A tyrosine on a β-strand, near a helix bearing phenylalanine, glutamine and glutamate, marked the site of this nanobody (VHH) on the addiction module toxin RelE from Bacteria candidate phyla. All structures were computed, and the effect of each substitution was inferred from the modelled interface rather than measured.

Target sequence: MKFIYTKGFQKSFEKLSPKQQSQVENTLKKFALDPLNIMLKNHALHGKLTGFRAIKAANDLRIVFREEQGYIFVVLINVGTHNQIY

Starting nanobody: EVQLLESGGGLVQAGDSLRLSCAASGRTSRIKTMGWFRQAPGKEREFVAAIHLSDGITYYADSVKGRFTISRDNAKNTVYLQMNSLKPEDTAIYYCAASALFVSNSYDEENGYAYWGQGTQVTVSS

Predicted starting complex, target first:
């Protein structure tokens, strides 16, 4: 699995606390090993975010992405809390 | 905002050594990874080396392993690329890059790096 880091994702990531950044990077490591790991809560998004998916990095921390070629490539779109994302 | 300034490029003979420097300034406290990419005339920019600033873990392109060494001086917010046994194929513009991520799964991808220097020319004559 290869990640494509969008500018939007990188800007949002830089605003996170050091602890939140660690949670996101640990989550991306687990995601790369098994994108369907049940603990990630990988699910499709709807409404204005239709076409994207999300995984859970912490209780209130989500990573928004789009997968390509069966998770060979993952485009990281955004990261943040529920209020920042939705 | 992070600014990156490369130095140390030049014209050398095959077999010679050069040391490149990249000084980071601005909001550097969140930078976790710094690295080097290069672009030869008429070619795509390619990965050379990267280093994690906190733990010193390094990554190298296969083409430079054993010849190039990336290192850091966190007190100066600077990384170095020691290039030994230079070949004409190493001729390129060398770019410093930085990321707020460790990029461990994609350290060789340009899109993992948000900040870029202007580049320094390295020319290796036969």
């Amino acid at each position: 699995m290869k990640f494509i880091y969008t500018k939007g994702f990188q800007k949002s990531f830089e605003k996170l606390s050091p602890k939140q950044q660690s949670q996101v990077e640990n989550t991306l490591k687990k995601f790369a090993l098994d994108p369907l790991n049940i603990m990630l809560k990988n699910h499709a998004l709807h409404g204005k975010l239709t076409g994207f998916r999300a995984i859970k990095a912490a209780n209130d921390l989500r990573i928004v992405f789009r997968e390509e070629q069966g998770y060979i490539f993952v485009v990281l779109i955004n990261v943040g809390t529920h209020n920042q994302i939705y | 905002e992070v600014q990156l300034l490369e130095s140390g490029g030049g014209l050398v003979q095959a077999g010679d050594s050069l040391r490149l420097s990249c000084a980071a300034s601005g909001r550097t406290s969140r930078i976790k990874t710094m690295g080097w990419f290069r672009q030869a005339p008429g070619k795509e920019r390619e990965f050379v080396a990267a280093i994690h600033l906190s733990d010193g873990i390094t990554y190298y392109a296969d083409s430079v392993k054993g010849r190039f060494t990336i290192s850091r001086d966190n007190a100066k917010n600077t990384v170095y690329l020691q290039m030994n046994s230079l070949k004409p194929e190493d001729t390129a513009i060398y770019y410093c890059a930085a990321s707020a991520l460790f990029v461990s799964n994609s350290y060789d991808e340009e899109n993992g790096y948000a900040y870029w220097g202007q580049g320094t020319q390295v020319t290796v004559s036969s």

Numbering is sequential along each chain rather than by an antibody scheme. The binder's CDR3 lay across that tyrosine, target Tyr5, and the helix, while CDR1 added polar contacts. Each variant was made from the best design so far, called the template.

The first variant carried S106D in CDR3, where the serine hydrogen-bonded to the backbone of target Phe3. It was predicted to bind worse. The complex could not be modelled with confidence, so any reason is tentative, but a charged carboxylate may be a poor substitute for a hydroxyl beside a strand.

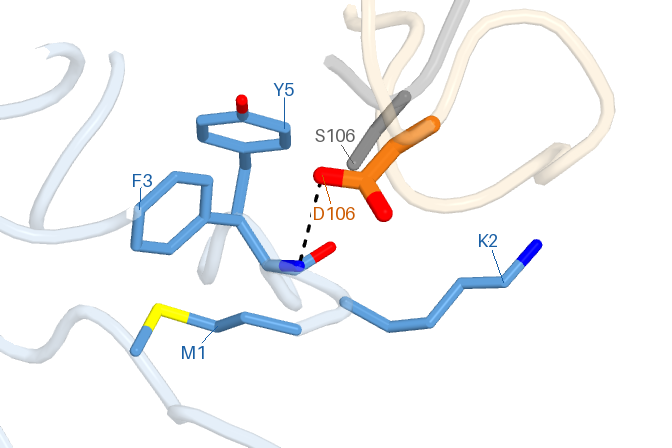
S106D near target Met1, Lys2, Phe3 and Tyr5, with the old side chain gray, the new one orange and target residues blue. Throughout, dashed lines are the polar contacts of just the one model drawn; only those that persist from model to model count as bonds in the text.

L101Y and D108L replaced a leucine resting against target Tyr5, Phe9, Phe13 and Glu25 and an aspartate salt-bridged to target Lys2. Together they were predicted to diminish binding greatly. No reliable pose emerged. Crowding at the aromatic patch, loss of the charge pair, or both could have been responsible.

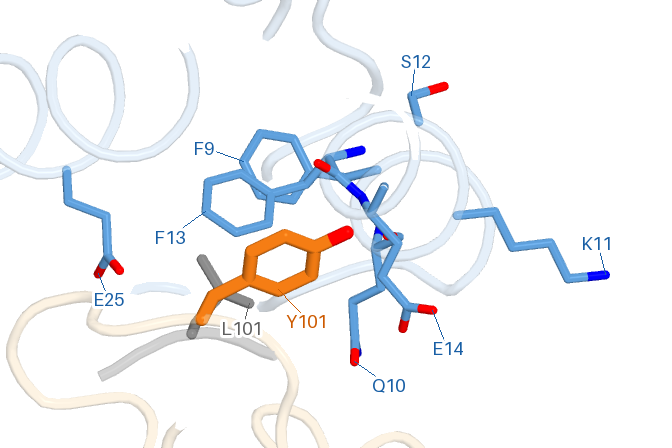
L101Y laid onto the template's pose, near target Phe9, Gln10, Phe13 and Glu25.

G112Y put an aromatic ring on a CDR3 glycine that only grazed target Tyr5 and Gln10. Predicted binding was worse. The ring's placement remained uncertain, though it may have needed more room than this position offered.

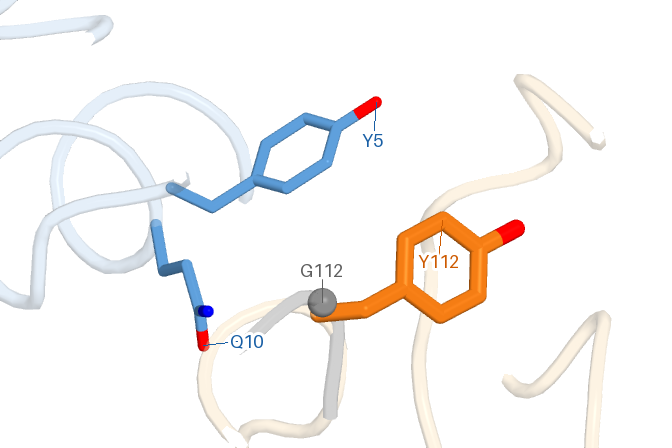
G112Y with target Tyr5 and Gln10.

The same glycine changed in G112N, paired with Y113K at a tyrosine that just brushed target Gln10. This variant was predicted to bind far worse. With no dependable model and both residues altered, the cause could not be assigned.

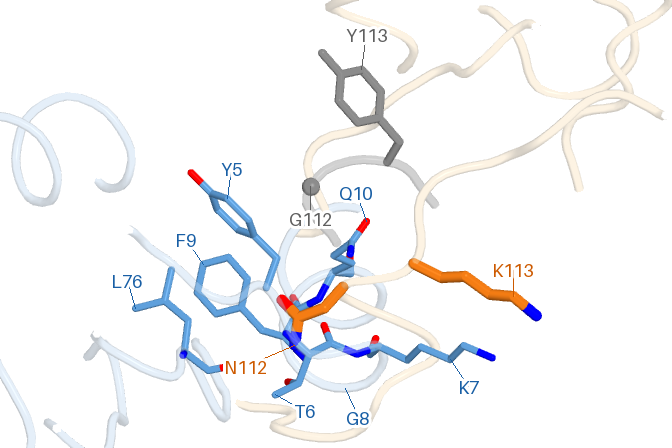
G112N and Y113K laid onto the template's pose, near target Tyr5 through Gln10.

A100S and A114L altered CDR3 alanines facing the helix. Binder Ala100 lay against target Phe13 and Glu14, and the backbone of Ala114 hydrogen-bonded to target Gln10. The pair was predicted to boost binding greatly, and the variant became the template. Ser100 kept the packing and added a hydrogen bond to Glu14, while Leu114 settled against Gln10. Binder Arg30 lost its bond to the backbone of target Leu16. A hydroxyl suits a carboxylate and leucine buries more surface than alanine, so either substitution may have helped.

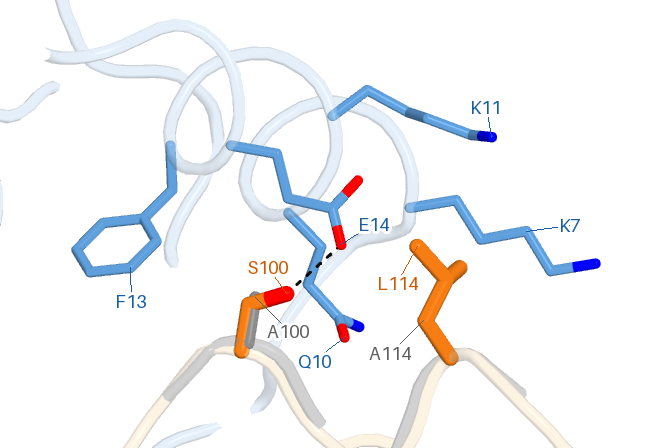
A100S and A114L with target Lys7, Gln10, Lys11, Phe13 and Glu14.

G112A added a methyl group to the glycine skimming target Tyr5 and Gln10. The variant was predicted to bind better, and the alanine was carried forward. Ala112 now pressed against Tyr5, although binder Leu101 lost contact with target Phe9. The methyl probably filled a small gap and may also have stiffened the loop.

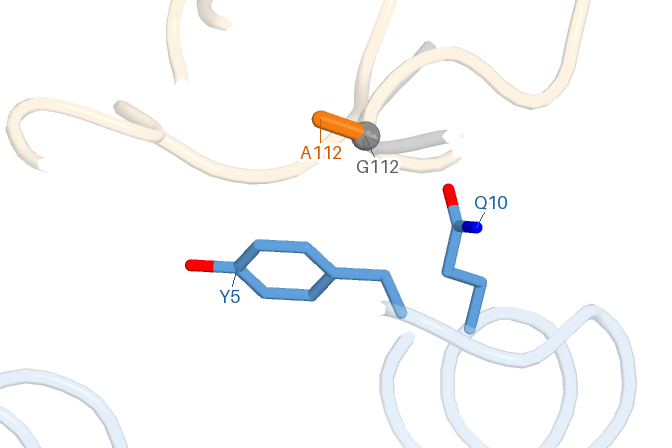
G112A with target Tyr5 and Gln10.

Next, A112T exchanged that alanine beside target Tyr5 for a β-branched, polar residue. It was predicted to diminish binding sharply. Thr112 still touched Tyr5, but binder Leu101 traded target Glu25 for Gln10, and the backbone hydrogen bond from binder Leu114 to Gln10 disappeared. The extra bulk may have nudged the loop out of place.

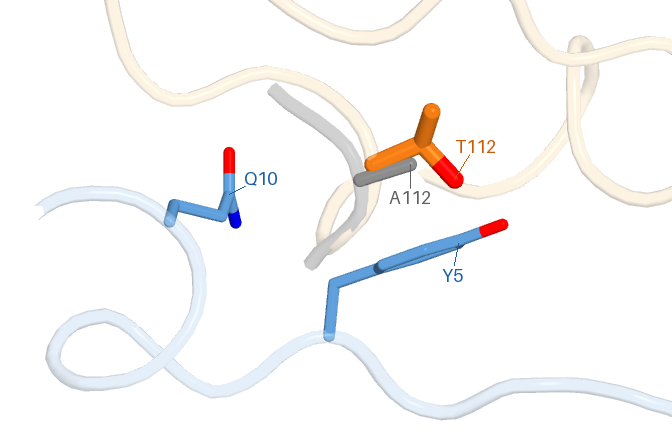
A112T with target Tyr5 and Gln10.

In CDR1, K32S shortened a lysine that hydrogen-bonded to target Gln21. The result was predicted to bind worse. Ser32 made no lasting contact, although binder Leu101 regained target Phe9. Serine was presumably too short to reach, and it lacked a positive charge to complement nearby target Glu25.

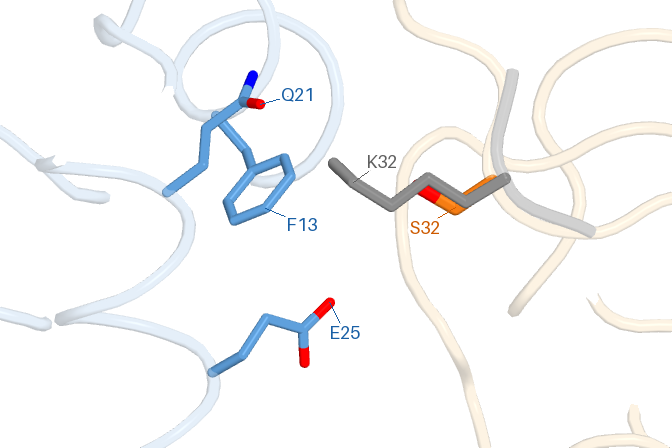
K32S with target Phe13, Gln21 and Glu25.

S106D recurred on the updated template, where the serine bonded to the backbone of target Phe3 and touched Tyr5. The substitution was again predicted to diminish binding. Asp106 contacted and hydrogen-bonded to Tyr5 but gave up the backbone bond, while binder Leu101 parted from target Glu25 and binder Val103 from Tyr5. The bond to the strand's backbone seemed worth more than its replacement.

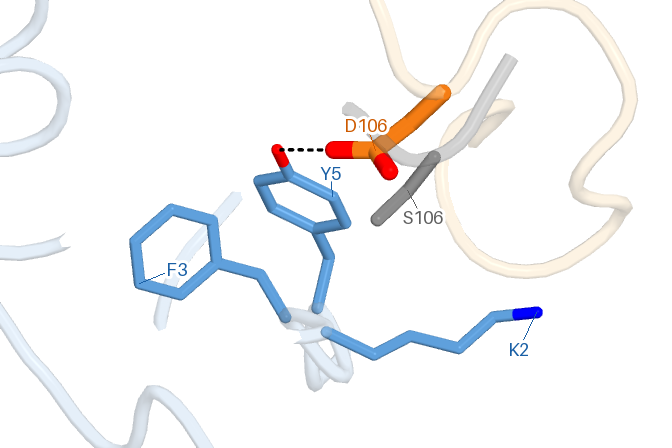
S106D with target Lys2, Phe3 and Tyr5.

L101D introduced a negative charge where leucine nestled among target Tyr5, Phe13 and Glu25. This variant was predicted to bind much worse. Its pose was uncertain, but burying a carboxylate against aromatic rings and beside a glutamate would be expected to be costly.

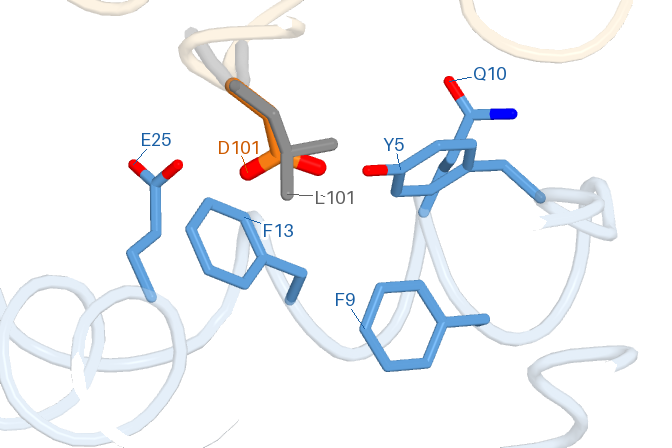
L101D laid onto the template's pose, with target Tyr5, Phe9, Gln10, Phe13 and Glu25.

N111S trimmed an asparagine that touched target Ile4, hydrogen-bonded to the backbone of Tyr5 and used its own backbone to bond to Gln10. Predicted binding was essentially unchanged, and the template kept its asparagine. Ser111 preserved those hydrogen bonds and leaned on Tyr5 instead of Ile4. That apparently sufficed, even though binder Val103 left Tyr5 and binder Asp108 lost its salt bridge to target Lys2.

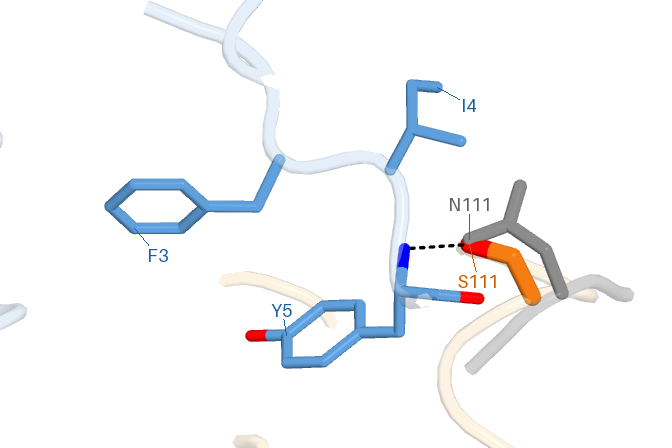
N111S with target Phe3, Ile4 and Tyr5.

N111G removed the same side chain from beside target Ile4 and Tyr5, while A112F enlarged the alanine against Tyr5. The combination was predicted to diminish binding severely. Gly111 retained only the backbone bond to target Gln10, and Phe112 still met Tyr5. Binder Leu101, Val103 and Asp108 lost target Glu25, Tyr5 and Lys2, respectively. Both the missing strand bond and the oversized ring were plausible causes.

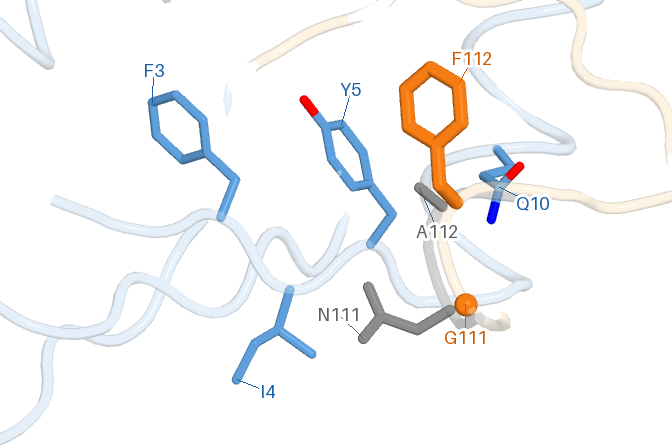
N111G and A112F with target Phe3, Ile4, Tyr5 and Gln10.

S99R and D108Y changed a serine in marginal contact with target Gln10 and the aspartate paired with target Lys2. The variant was predicted to bind far worse. Neither new residue held on to the target. Binder Ser100 also lost its packing with target Phe13 and its hydrogen bond to Glu14, and binder Leu101 left target Glu25. Because the N111S variant had tolerated losing the Lys2 salt bridge, wider disturbance of the loop may have mattered more.

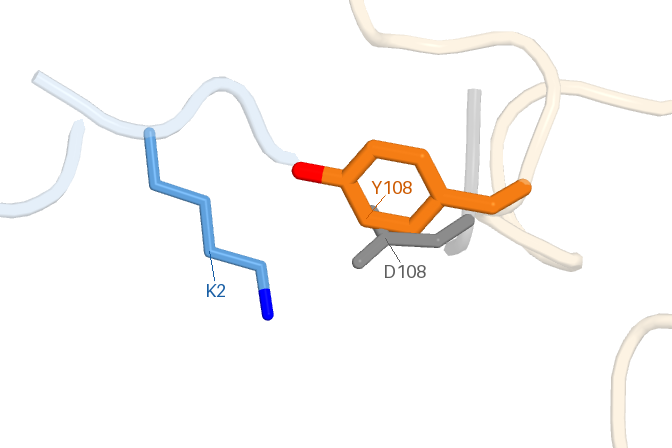
D108Y with target Lys2.

At the end of CDR3, Y115S replaced a tyrosine that both lay against target Glu14 and hydrogen-bonded to it. Predicted binding diminished steeply. Ser115 had no stable contact, binder Ser100 lost target Phe13, and binder Leu114 lost its backbone bond to target Gln10. A bond gained between binder Asn105 and the backbone of target Met1 did not compensate. The ring probably carried the hydroxyl out to Glu14 while bracing its neighbours.

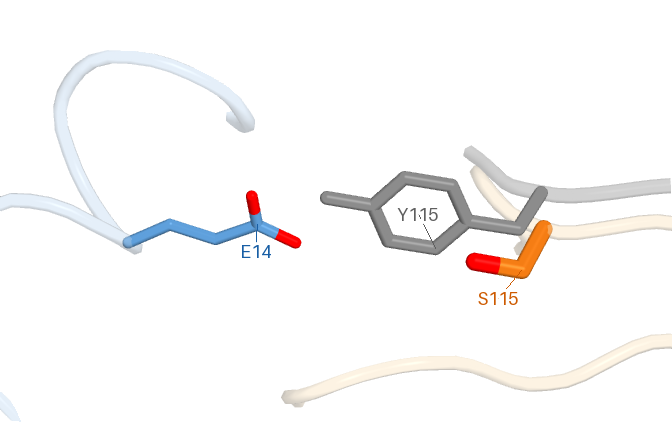
Y115S with target Glu14.

L114G stripped away the side chain covering target Lys7 and Gln10. The variant was predicted to bind much worse. Gly114 kept the backbone hydrogen bond to Gln10 but none of the packing, and binder Ser100 lost target Phe13. This suggested that the leucine's bulk mattered, though glycine's flexibility could also have hurt.

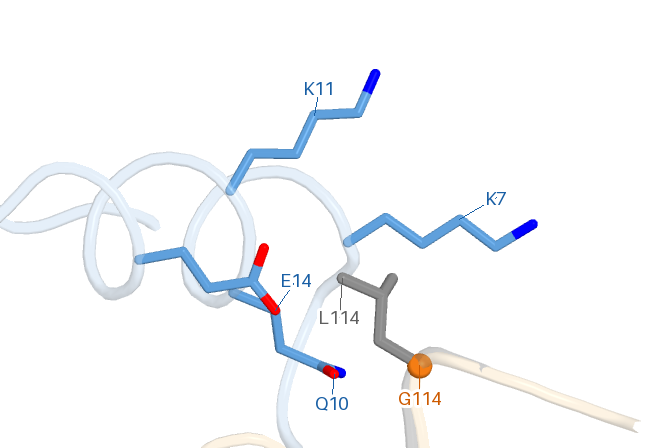
L114G with target Lys7, Gln10, Lys11 and Glu14.

F102Y added a hydroxyl to a CDR3 phenylalanine whose backbone hydrogen-bonded to target Glu25. It was predicted to boost binding and was kept. Tyr102 made the same bond and nothing new. Elsewhere, binder Leu101 exchanged target Glu25 for Gln10, binder Asn105 bonded to the backbone of target Met1, and binder Val103 left target Tyr5. These contacts did not clearly explain the gain.

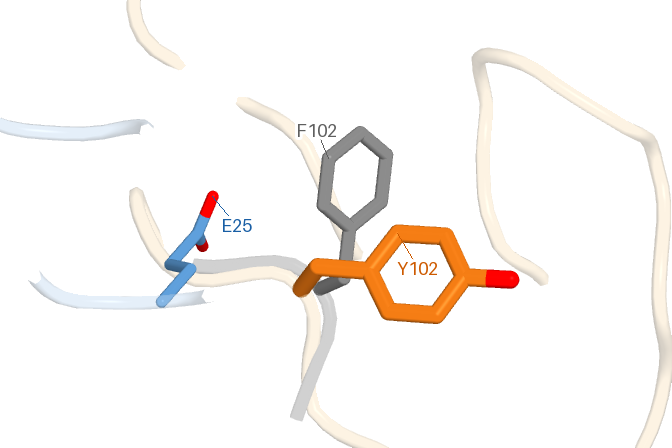
F102Y with target Glu25.

The best design combined A100S, F102Y, G112A and A114L. Its interface was modelled with confidence, and it was predicted to bind far better than the starting nanobody.

Final sequence: EVQLLESGGGLVQAGDSLRLSCAASGRTSRIKTMGWFRQAPGKEREFVAAIHLSDGITYYADSVKGRFTISRDNAKNTVYLQMNSLKPEDTAIYYCAASSLYVSNSYDEENAYLYWGQGTQVTVSS

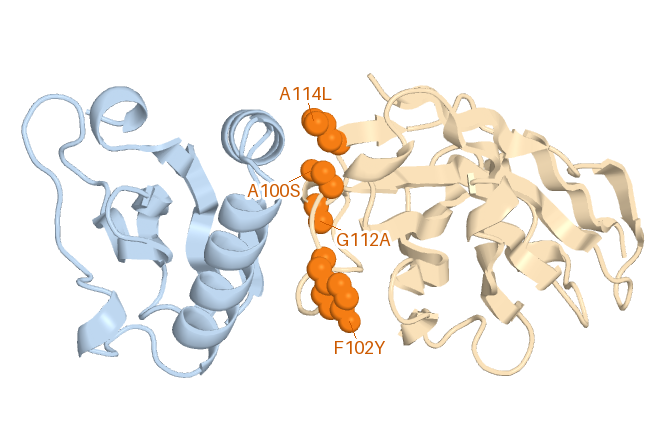
The final complex, with the target pale blue, the binder pale orange and side chains that differ from the start as orange spheres.

Overall, the predictions favored a CDR3 that joined the target's strand to its helix. At the centre, they favored hydrophobic binder Leu101 against target Tyr5, Phe9 and Phe13, and alanine at binder position 112 against Tyr5. Along the strand, they favored small, neutral side chains that hydrogen-bond to the target backbone: serine at binder position 106, and asparagine or serine at 111. On the helix, they favored binder Leu114 over target Lys7 and Gln10, and binder Tyr115 at target Glu14. Binder Ser100 also bonded to Glu14, though it was never tested alone. Tyrosine was preferred to phenylalanine at binder position 102.

Around this core, the final model paired opposite charges: binder Arg30 with target Glu14, binder Lys32 with target Glu25, and binder Asp108 and Glu109 with target Lys2. In the binder, the predictions argued against aspartate at 101 or 106, residues larger than alanine at 112, and cutting back the side chains at 32, 114 or 115.